Shaping a nanobody against a Chryseolinea DUF4843 protein

Our target is a DUF4843 domain-containing protein from Chryseolinea, and the sequence we use may be just one domain of it. The site is formed mostly by beta strands, with a few loop residues alongside.

Here is the target: MKRTLTYLAVTLLSAMIISACKKDDDETYNCPISLSTKAPADGLVVYSVTLESGAGVANLITYQGTSGKVTLNNPDLPFHVTIDVKTDDIISIATNVTAMHGKIAVGYAFSDPGGVVPEVDTQYCEN

And here is the starting binder, a nanobody of 118 residues: QVQLVESGGGLVQAGGSLRLSCAASGSTSDLAFMGWYRQAPGKQRDFLAVIFVDGTTKYADSVKGRFTISRDNAKNTAYLQMNSLKVEDTAVYYCAAGRFFDDTGTYWGQGTQVTVSS

This is the structural model for those sequences.
Amino acid sequence: MKRTLTYLAVTLLSAMIISACKKDDDETYNCPISLSTKAPADGLVVYSVTLESGAGVANLITYQGTSGKVTLNNPDLPFHVTIDVKTDDIISIATNVTAMHGKIAVGYAFSDPGGVVPEVDTQYCEN
Amino acid sequence: QVQLVESGGGLVQAGGSLRLSCAASGSTSDLAFMGWYRQAPGKQRDFLAVIFVDGTTKYADSVKGRFTISRDNAKNTAYLQMNSLKVEDTAVYYCAAGRFFDDTGTYWGQGTQVTVSS
């Protein structure tokens, strides 16, 4: 009995986190989104936070810059920044975004001059 | 998916100029970068230039100062302005693009021929 209750509580916590990010029955829907990887080669990475449809805001954007993490409070959307990276450099963006009957995309895209080693990721917040 | 169509190639005299265009269509709302490459007969495909959605550019050393990449994000179109053309610039010119989506591939156009005569 106690092990089953503990399992259900952990499952409910995971479901609540997922539900908080994808709930679309409210006027606003707040999502914490974090993406990270290591640069697979020397090249450039672009970080992006964009409003794809409807309404929404970025409350907080923290990204890995050339000289460390950069934090922006309530930046305007769309947000883009391109950073030079070396092999194994940290590529990281962490956000707090709020959809207001809208869809917000958070992502990064890596490109090297050879065009051989693409590295991309994107997550959405929408209601 | 994304389709890329190059235009603006042709025959030009050495010292002349051409402007290439690359129109992207399909799922284009999330284009992170667009770039230009070229391939001469019997040679490897060479990188020329790339432009990111925020306007950041990078050039191969061989074309710096002669070639300029630009993009119109509203039209999903990239341009390559080529000045002071030389016979060795003769090649098929290819457009490339990448998306932010969880798509691990680079999209390529069919290419446009540029021929520089002396």
């Amino acid at each position: 009995m106690k092990r089953t209750l503990t399992y259900l509580a952990v499952t409910l916590l995971s479901a609540m986190i997922i539900s908080a990010c994808k709930k679309d029955d409210d006027e606003t829907y707040n999502c914490p989104i974090s993406l990270s990887t290591k640069a697979p080669a020397d090249g450039l990475v672009v970080y992006s936070v964009t409003l794809e449809s409807g309404a929404g805001v970025a409350n907080l954007i923290t990204y890995q810059g050339t000289s460390g993490k950069v934090t922006l409070n309530n930046p305007d959307l769309p947000f883009h920044v391109t950073i030079d990276v070396k092999t194994d450099d940290i590529i990281s963006i962490a956000t707090n975004v709020t959809a207001m009957h809208g869809k917000i995309a958070v992502g990064y895209a890596f490109s090297d001059p050879g065009g051989v080693v693409p590295e991309v990721d994107t997550q959405y917040c929408e209601n | 998916q994304v389709q890329l169509v190059e235009s603006g190639g042709g025959l030009v005299q050495a010292g002349g100029s051409l402007r290439l265009s690359c129109a992207a269509s399909g799922s284009t709302s999330d284009l992170a970068f667009m770039g230009w490459y070229r391939q001469a007969p019997g040679k490897q495909r060479d990188f020329l230039a790339v432009i990111f959605v925020d306007g950041t550019t990078k050039y191969a050393d061989s074309v710096k100062g002669r070639f300029t990449i630009s993009r119109d994000n509203a039209k999903n179109t990239a341009y390559l302005q080529m000045n002071s053309l030389k016979v060795e610039d003769t090649a098929v010119y290819y457009c490339a693009a990448g998306r932010f989506f969880d798509d691990t591939g680079t999209y390529w156009g069919q290419g446009t021929q540029v021929t520089v005569s002396s």

Numbering runs sequentially along each chain and follows no antibody scheme. The target's strands offer hydrophobic side chains such as L44 and V46 among polar ones such as S48, H80, T82, S111 and T122. The nanobody meets them mainly through its three binding loops, CDR1, CDR2 and CDR3.

Every structure and binding change we discuss is a computed prediction, and none has been measured. We build each variant on the current lead, the best design so far, and judge it against that lead.

1. Taken alone, the F52Q+R99W variant is predicted to bind far less tightly than the starting design. In that design, the binder's F52 in CDR2 rests against target L44, V46, T82 and S111, while its R99 in CDR3 only grazes target V120. The variant cannot be placed reliably on the target. Losing a well-packed ring is the likelier cause, but we cannot separate the two substitutions, and we keep neither.

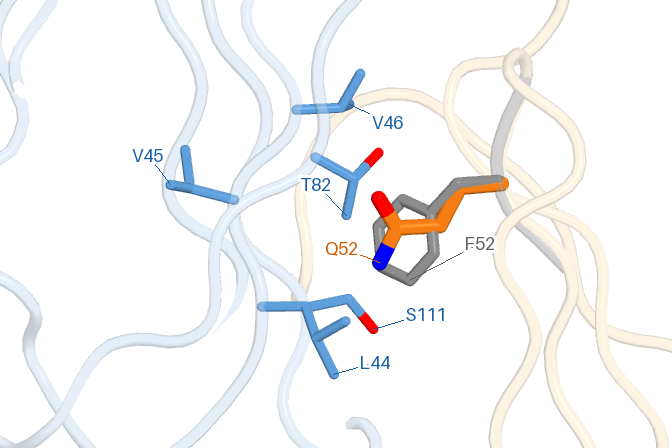
F52Q, laid onto the earlier design's pose near target L44, V46, T82 and S111, with the old side chain gray, the new one orange and target residues blue. The close-ups each come from a single predicted structure, whose polar contacts are dashed; only those that persist from model to model count as bonds in the text.

2. Put simply, F33Y+V53I is expected to make this binder stick about as well as before. In CDR1, tyrosine 33 leans on target S111 as phenylalanine does, and in CDR2, isoleucine 53 takes over valine's contact with target H80. Both conservative changes preserve the existing partners, and the starting design remains our lead.

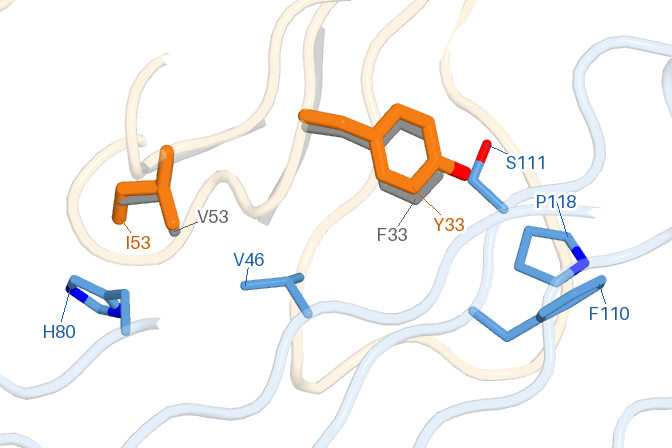
F33Y+V53I, shown with target V46, H80, S111 and P118.

3. Should the binder carry F33N, its predicted affinity falls. The small amide hardly reaches target S111, where the ring makes solid contact. Elsewhere, binder F47 and D54 gain contacts with target G114 and T82 respectively, but binder D30 comes close to target E52, another negative charge. Lost packing and repulsion may both contribute, and F33 stays.

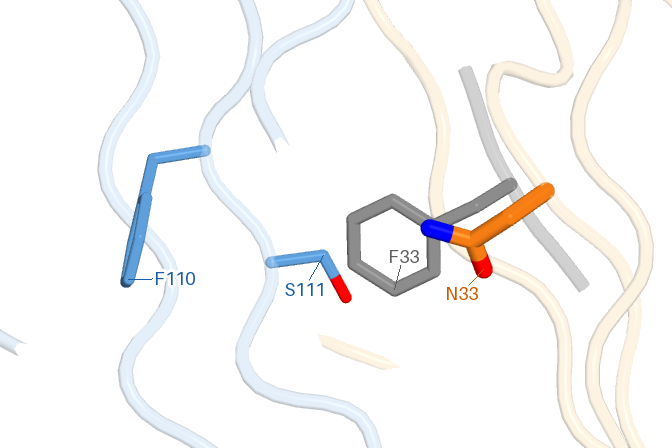
F33N beside target F110 and S111.

4. Swapping in F100Y leaves a much weaker binder, as modelled. The binder's F100 in CDR3 lies against target V46, S48, Y108 and A109. Tyrosine keeps target S48 and a backbone hydrogen bond to target T122, but trades the other partners for target H80, while binder F101 picks up target E52. The hydroxyl seems to steer the ring off a largely hydrophobic patch, so we leave it behind.

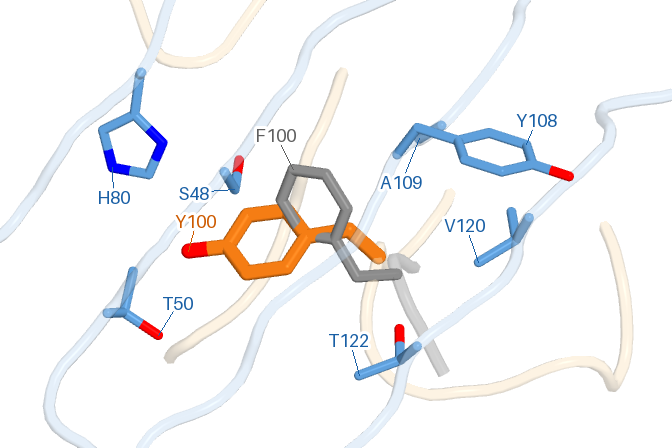
F100Y among target S48, H80, Y108, A109 and T122.

5. The T56V variant is predicted to associate with the target more readily than the current lead. This CDR2 position sits against target T82 both before and after. Valine has nearly the shape of threonine, with a methyl in place of the hydroxyl, which may better suit the nonpolar part of that target side chain. We carry T56V forward.

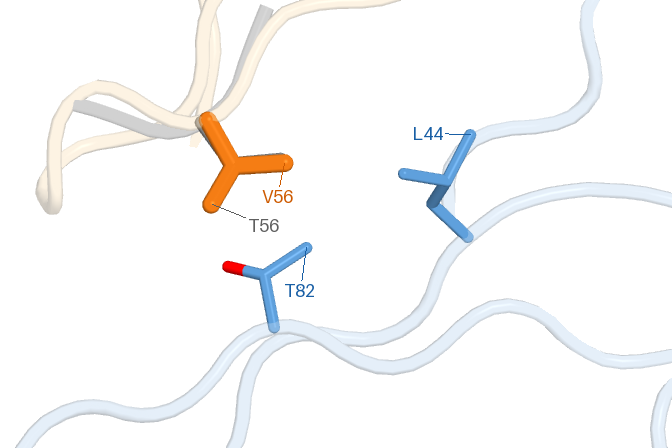
T56V next to target L44 and T82.

6. According to the structural model, F52Y sharply decreases binding. The ring still meets target L44, V46 and T82, but its packing against target S111 gives way to a hydrogen bond. Binder K58 also gains a salt bridge to target D84. These contacts look reasonable and do not explain so large a loss. The current lead is unchanged.

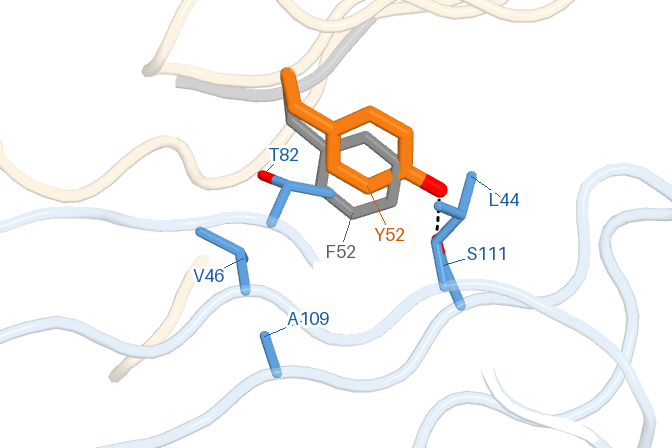
F52Y with target L44, V46, T82 and S111.

7. Taken alone, the A32S+F33H variant may well bind as tightly as the current lead, the prediction suggests. Binder position 32 in CDR1 only brushes target V46 and A109, whether it is alanine or serine. Histidine 33 stays against target S111 and adds a hydrogen bond to it. Together with the tyrosine and asparagine results, this hints that a ring is what matters at 33. With no clear gain, we adopt neither substitution.

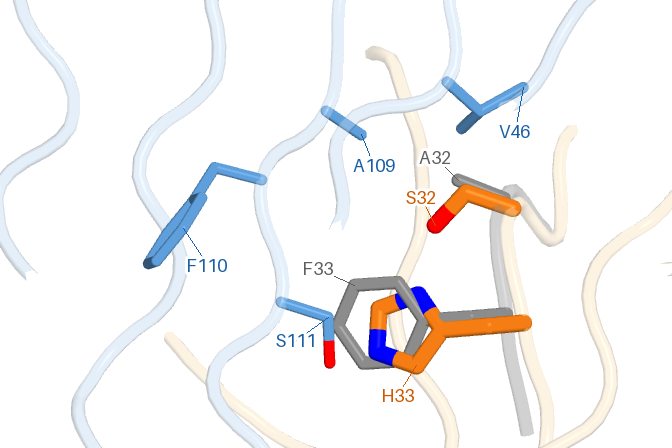
A32S+F33H near target V46, A109, F110 and S111.

8. Put simply, V53I by itself leaves predicted binding about where it is. Either side chain rests on target H80, and the extra carbon finds no new partner. The current lead still carries only T56V.

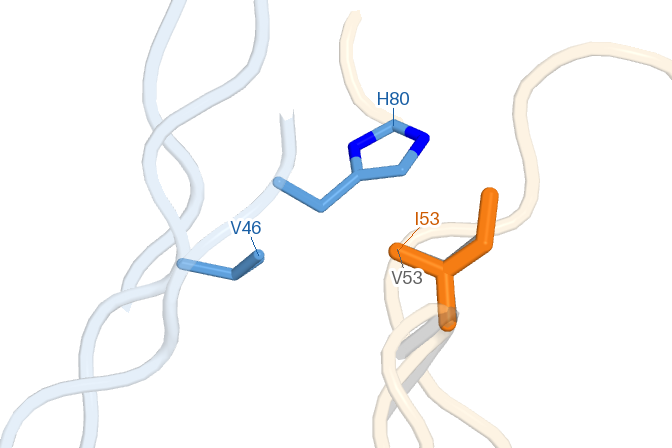
V53I alongside target V46 and H80.

9. Should the binder carry D54N, its affinity is expected to fall steeply. The binder's D54 in CDR2 touches target H80 and hydrogen bonds to both the backbone and the side chain of target T82. Asparagine keeps all of this except the backbone bond. A carboxylate accepts hydrogen bonds at both oxygens, whereas an amide turns one of those ends into a donor, which plausibly spoils the fit. We keep the aspartate.

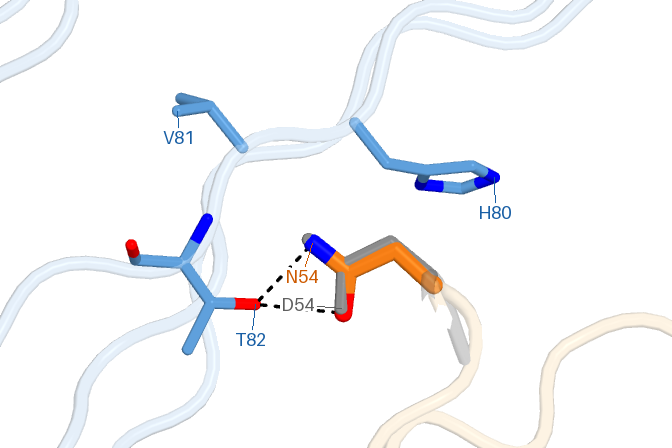
D54N facing target H80, V81 and T82.

10. Swapping in D54T leaves a far weaker binder in the prediction. Threonine lies against target H80, V81 and T82 and still hydrogen bonds to the last of these through its side chain, yet the bond to the target backbone disappears again. Both replacements lose that bond along with the negative charge, and added packing apparently cannot compensate. Binder D54 stays.

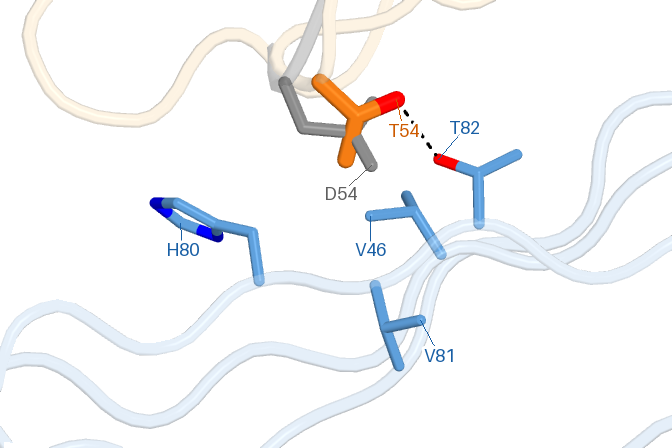
D54T with target V46, H80, V81 and T82.

11. The D102E variant is computed to associate about as readily as the current lead. This CDR3 aspartate only skims target V120, and glutamate makes no consistent contact at all. Lengthening a side chain of the same charge at the edge of the interface seems to matter little, and we do not take it forward.

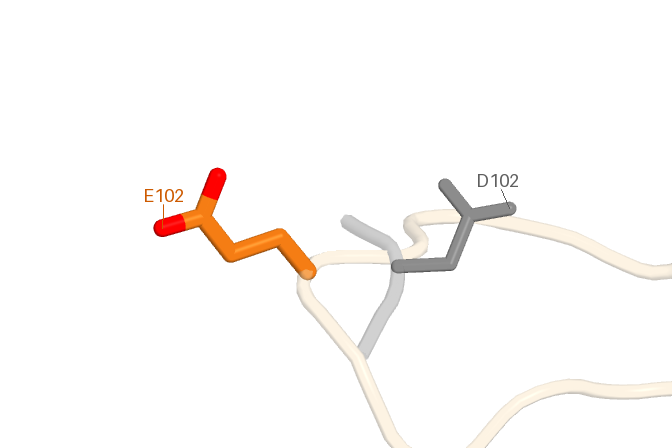
D102E, with no target residue close enough to be drawn.

12. According to the structural model, V53I+F100L increases binding. Binder I53 stays on target H80. Leucine 100 keeps target V46 and S48 but gives up target Y108, A109 and the backbone bond to T122. Its neighbour, binder F101, leaves target Y124 and gains target S48, T50 and V106. Since V53I alone makes little difference on this same lead, the gain probably depends on F100L, whose smaller side chain may let the adjacent ring settle onto the strands. Both substitutions join the lead.

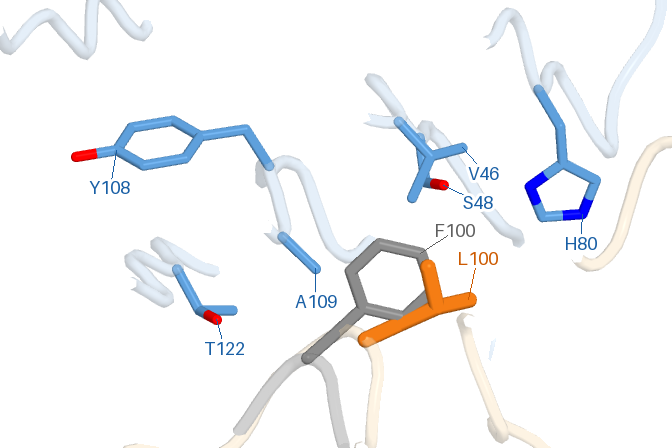
F100L among target V46, S48, Y108, A109 and T122.

13. Taken alone, the F101A variant is predicted to bind much less tightly than the current lead. The binder's F101 covers target S48, T50, A105, V106, G107 and T122, with a backbone hydrogen bond to the last. Alanine makes only glancing contact with target T122 and Y124. Binder L100 picks up target Y108 and a backbone bond to target T122, but that seems a poor exchange for a broad aromatic surface. We retain F101.

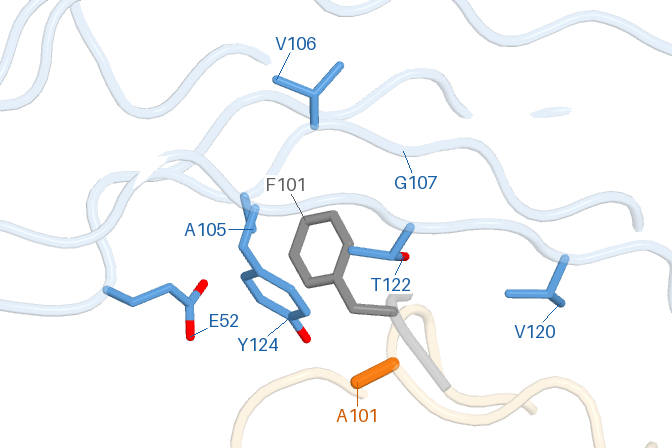
F101A near target A105, V106, G107, T122 and Y124.

14. Put simply, F33I+F52N is expected to make this binder stick far less tightly. In the current lead, binder F33 contacts target S111 and P118, and binder F52 contacts target L44, V46 and T82. With both rings gone, no dependable binding arrangement emerges. This echoes the first variant, which also puts an amide at 52, though neither isolates that change. We drop the pair.

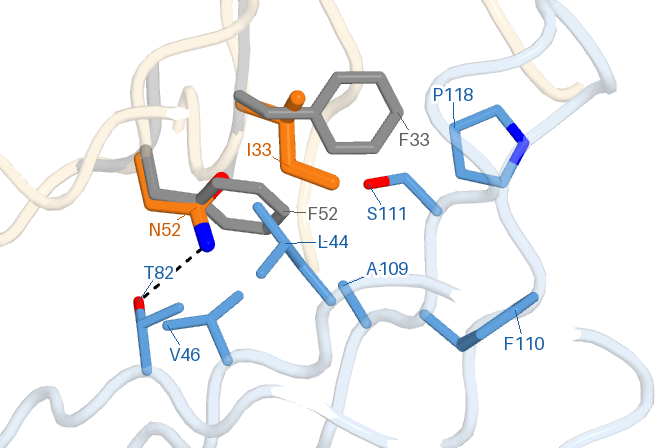
F33I+F52N with target L44, V46, T82, S111 and P118.

15. Should the binder now carry F52Y, its predicted affinity rises. Tyrosine keeps target L44, V46 and T82 and adds a hydrogen bond to target S111. Binder D102 also gains a backbone hydrogen bond to target T122 and contact with target Y124. Why the reversal from variant 6? The lead has since acquired V53I+F100L, and its F52 no longer rests on target S111. The hydroxyl may therefore add a contact here where earlier it displaces one. We carry F52Y forward.

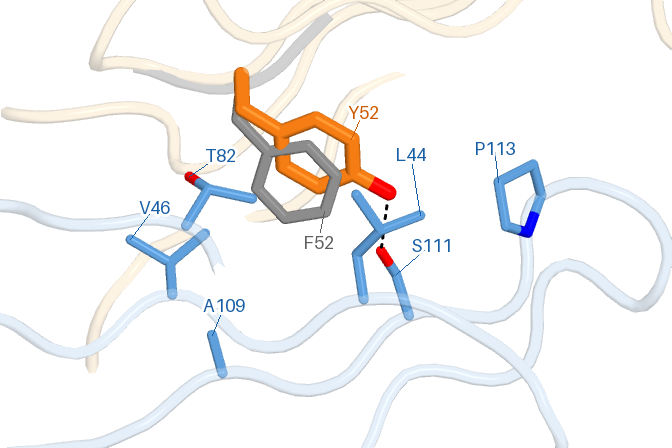
F52Y beside target L44, V46, T82, S111 and P113.

16. Swapping in I53Y leaves a much weaker binder, as computed. Isoleucine sits against target H80, whereas the tyrosine variant has no trustworthy placement, so we have no new contacts to inspect. Valine and isoleucine both fit here, which suggests that the ring is too bulky. We keep I53.

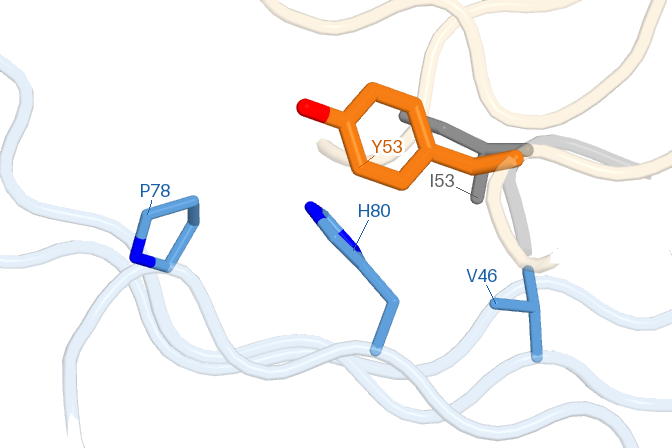
I53Y near target V46, P78 and H80.

The best design overall is therefore variant 15, which carries F52Y+V53I+T56V+F100L. It is predicted to bind far better than the starting design, and its interface is modelled with confidence.

Here is its sequence: QVQLVESGGGLVQAGGSLRLSCAASGSTSDLAFMGWYRQAPGKQRDFLAVIYIDGVTKYADSVKGRFTISRDNAKNTAYLQMNSLKVEDTAVYYCAAGRLFDDTGTYWGQGTQVTVSS

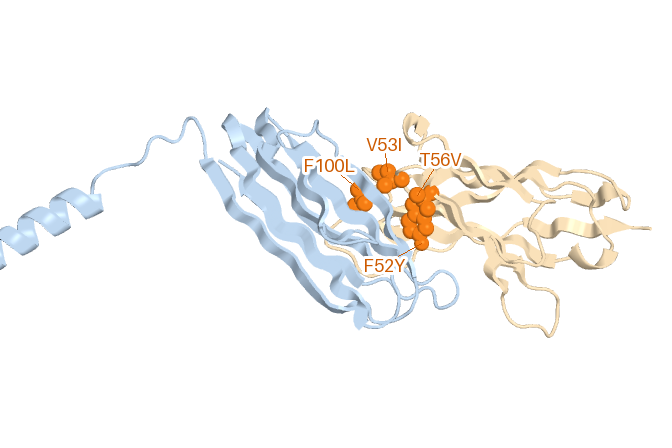
The whole final complex, with the target pale blue, the binder pale orange and the side chains that differ from the start as orange spheres.

So what does this target want from a binder? In CDR2, the predictions favor an aromatic ring at 52 over target L44, V46 and T82, and an aspartate at 54 that bonds to both the backbone and side chain of target T82. Around these they favor compact hydrophobic residues: valine or isoleucine at 53 against target H80, and valine at 56. In CDR3, they favor leucine at 100 on target V46 and S48, with phenylalanine at 101 spread across the strands. In CDR1, position 33 appears to accept several kinds of ring against target S111.

The predictions argue against asparagine at 33, asparagine or threonine at 54, tyrosine at 53 or 100, alanine at 101, and probably amides at 52. They favor tyrosine over phenylalanine at 52 only in the design that already carries V53I+F100L, so an added hydrogen bond is best judged together with the packing around it.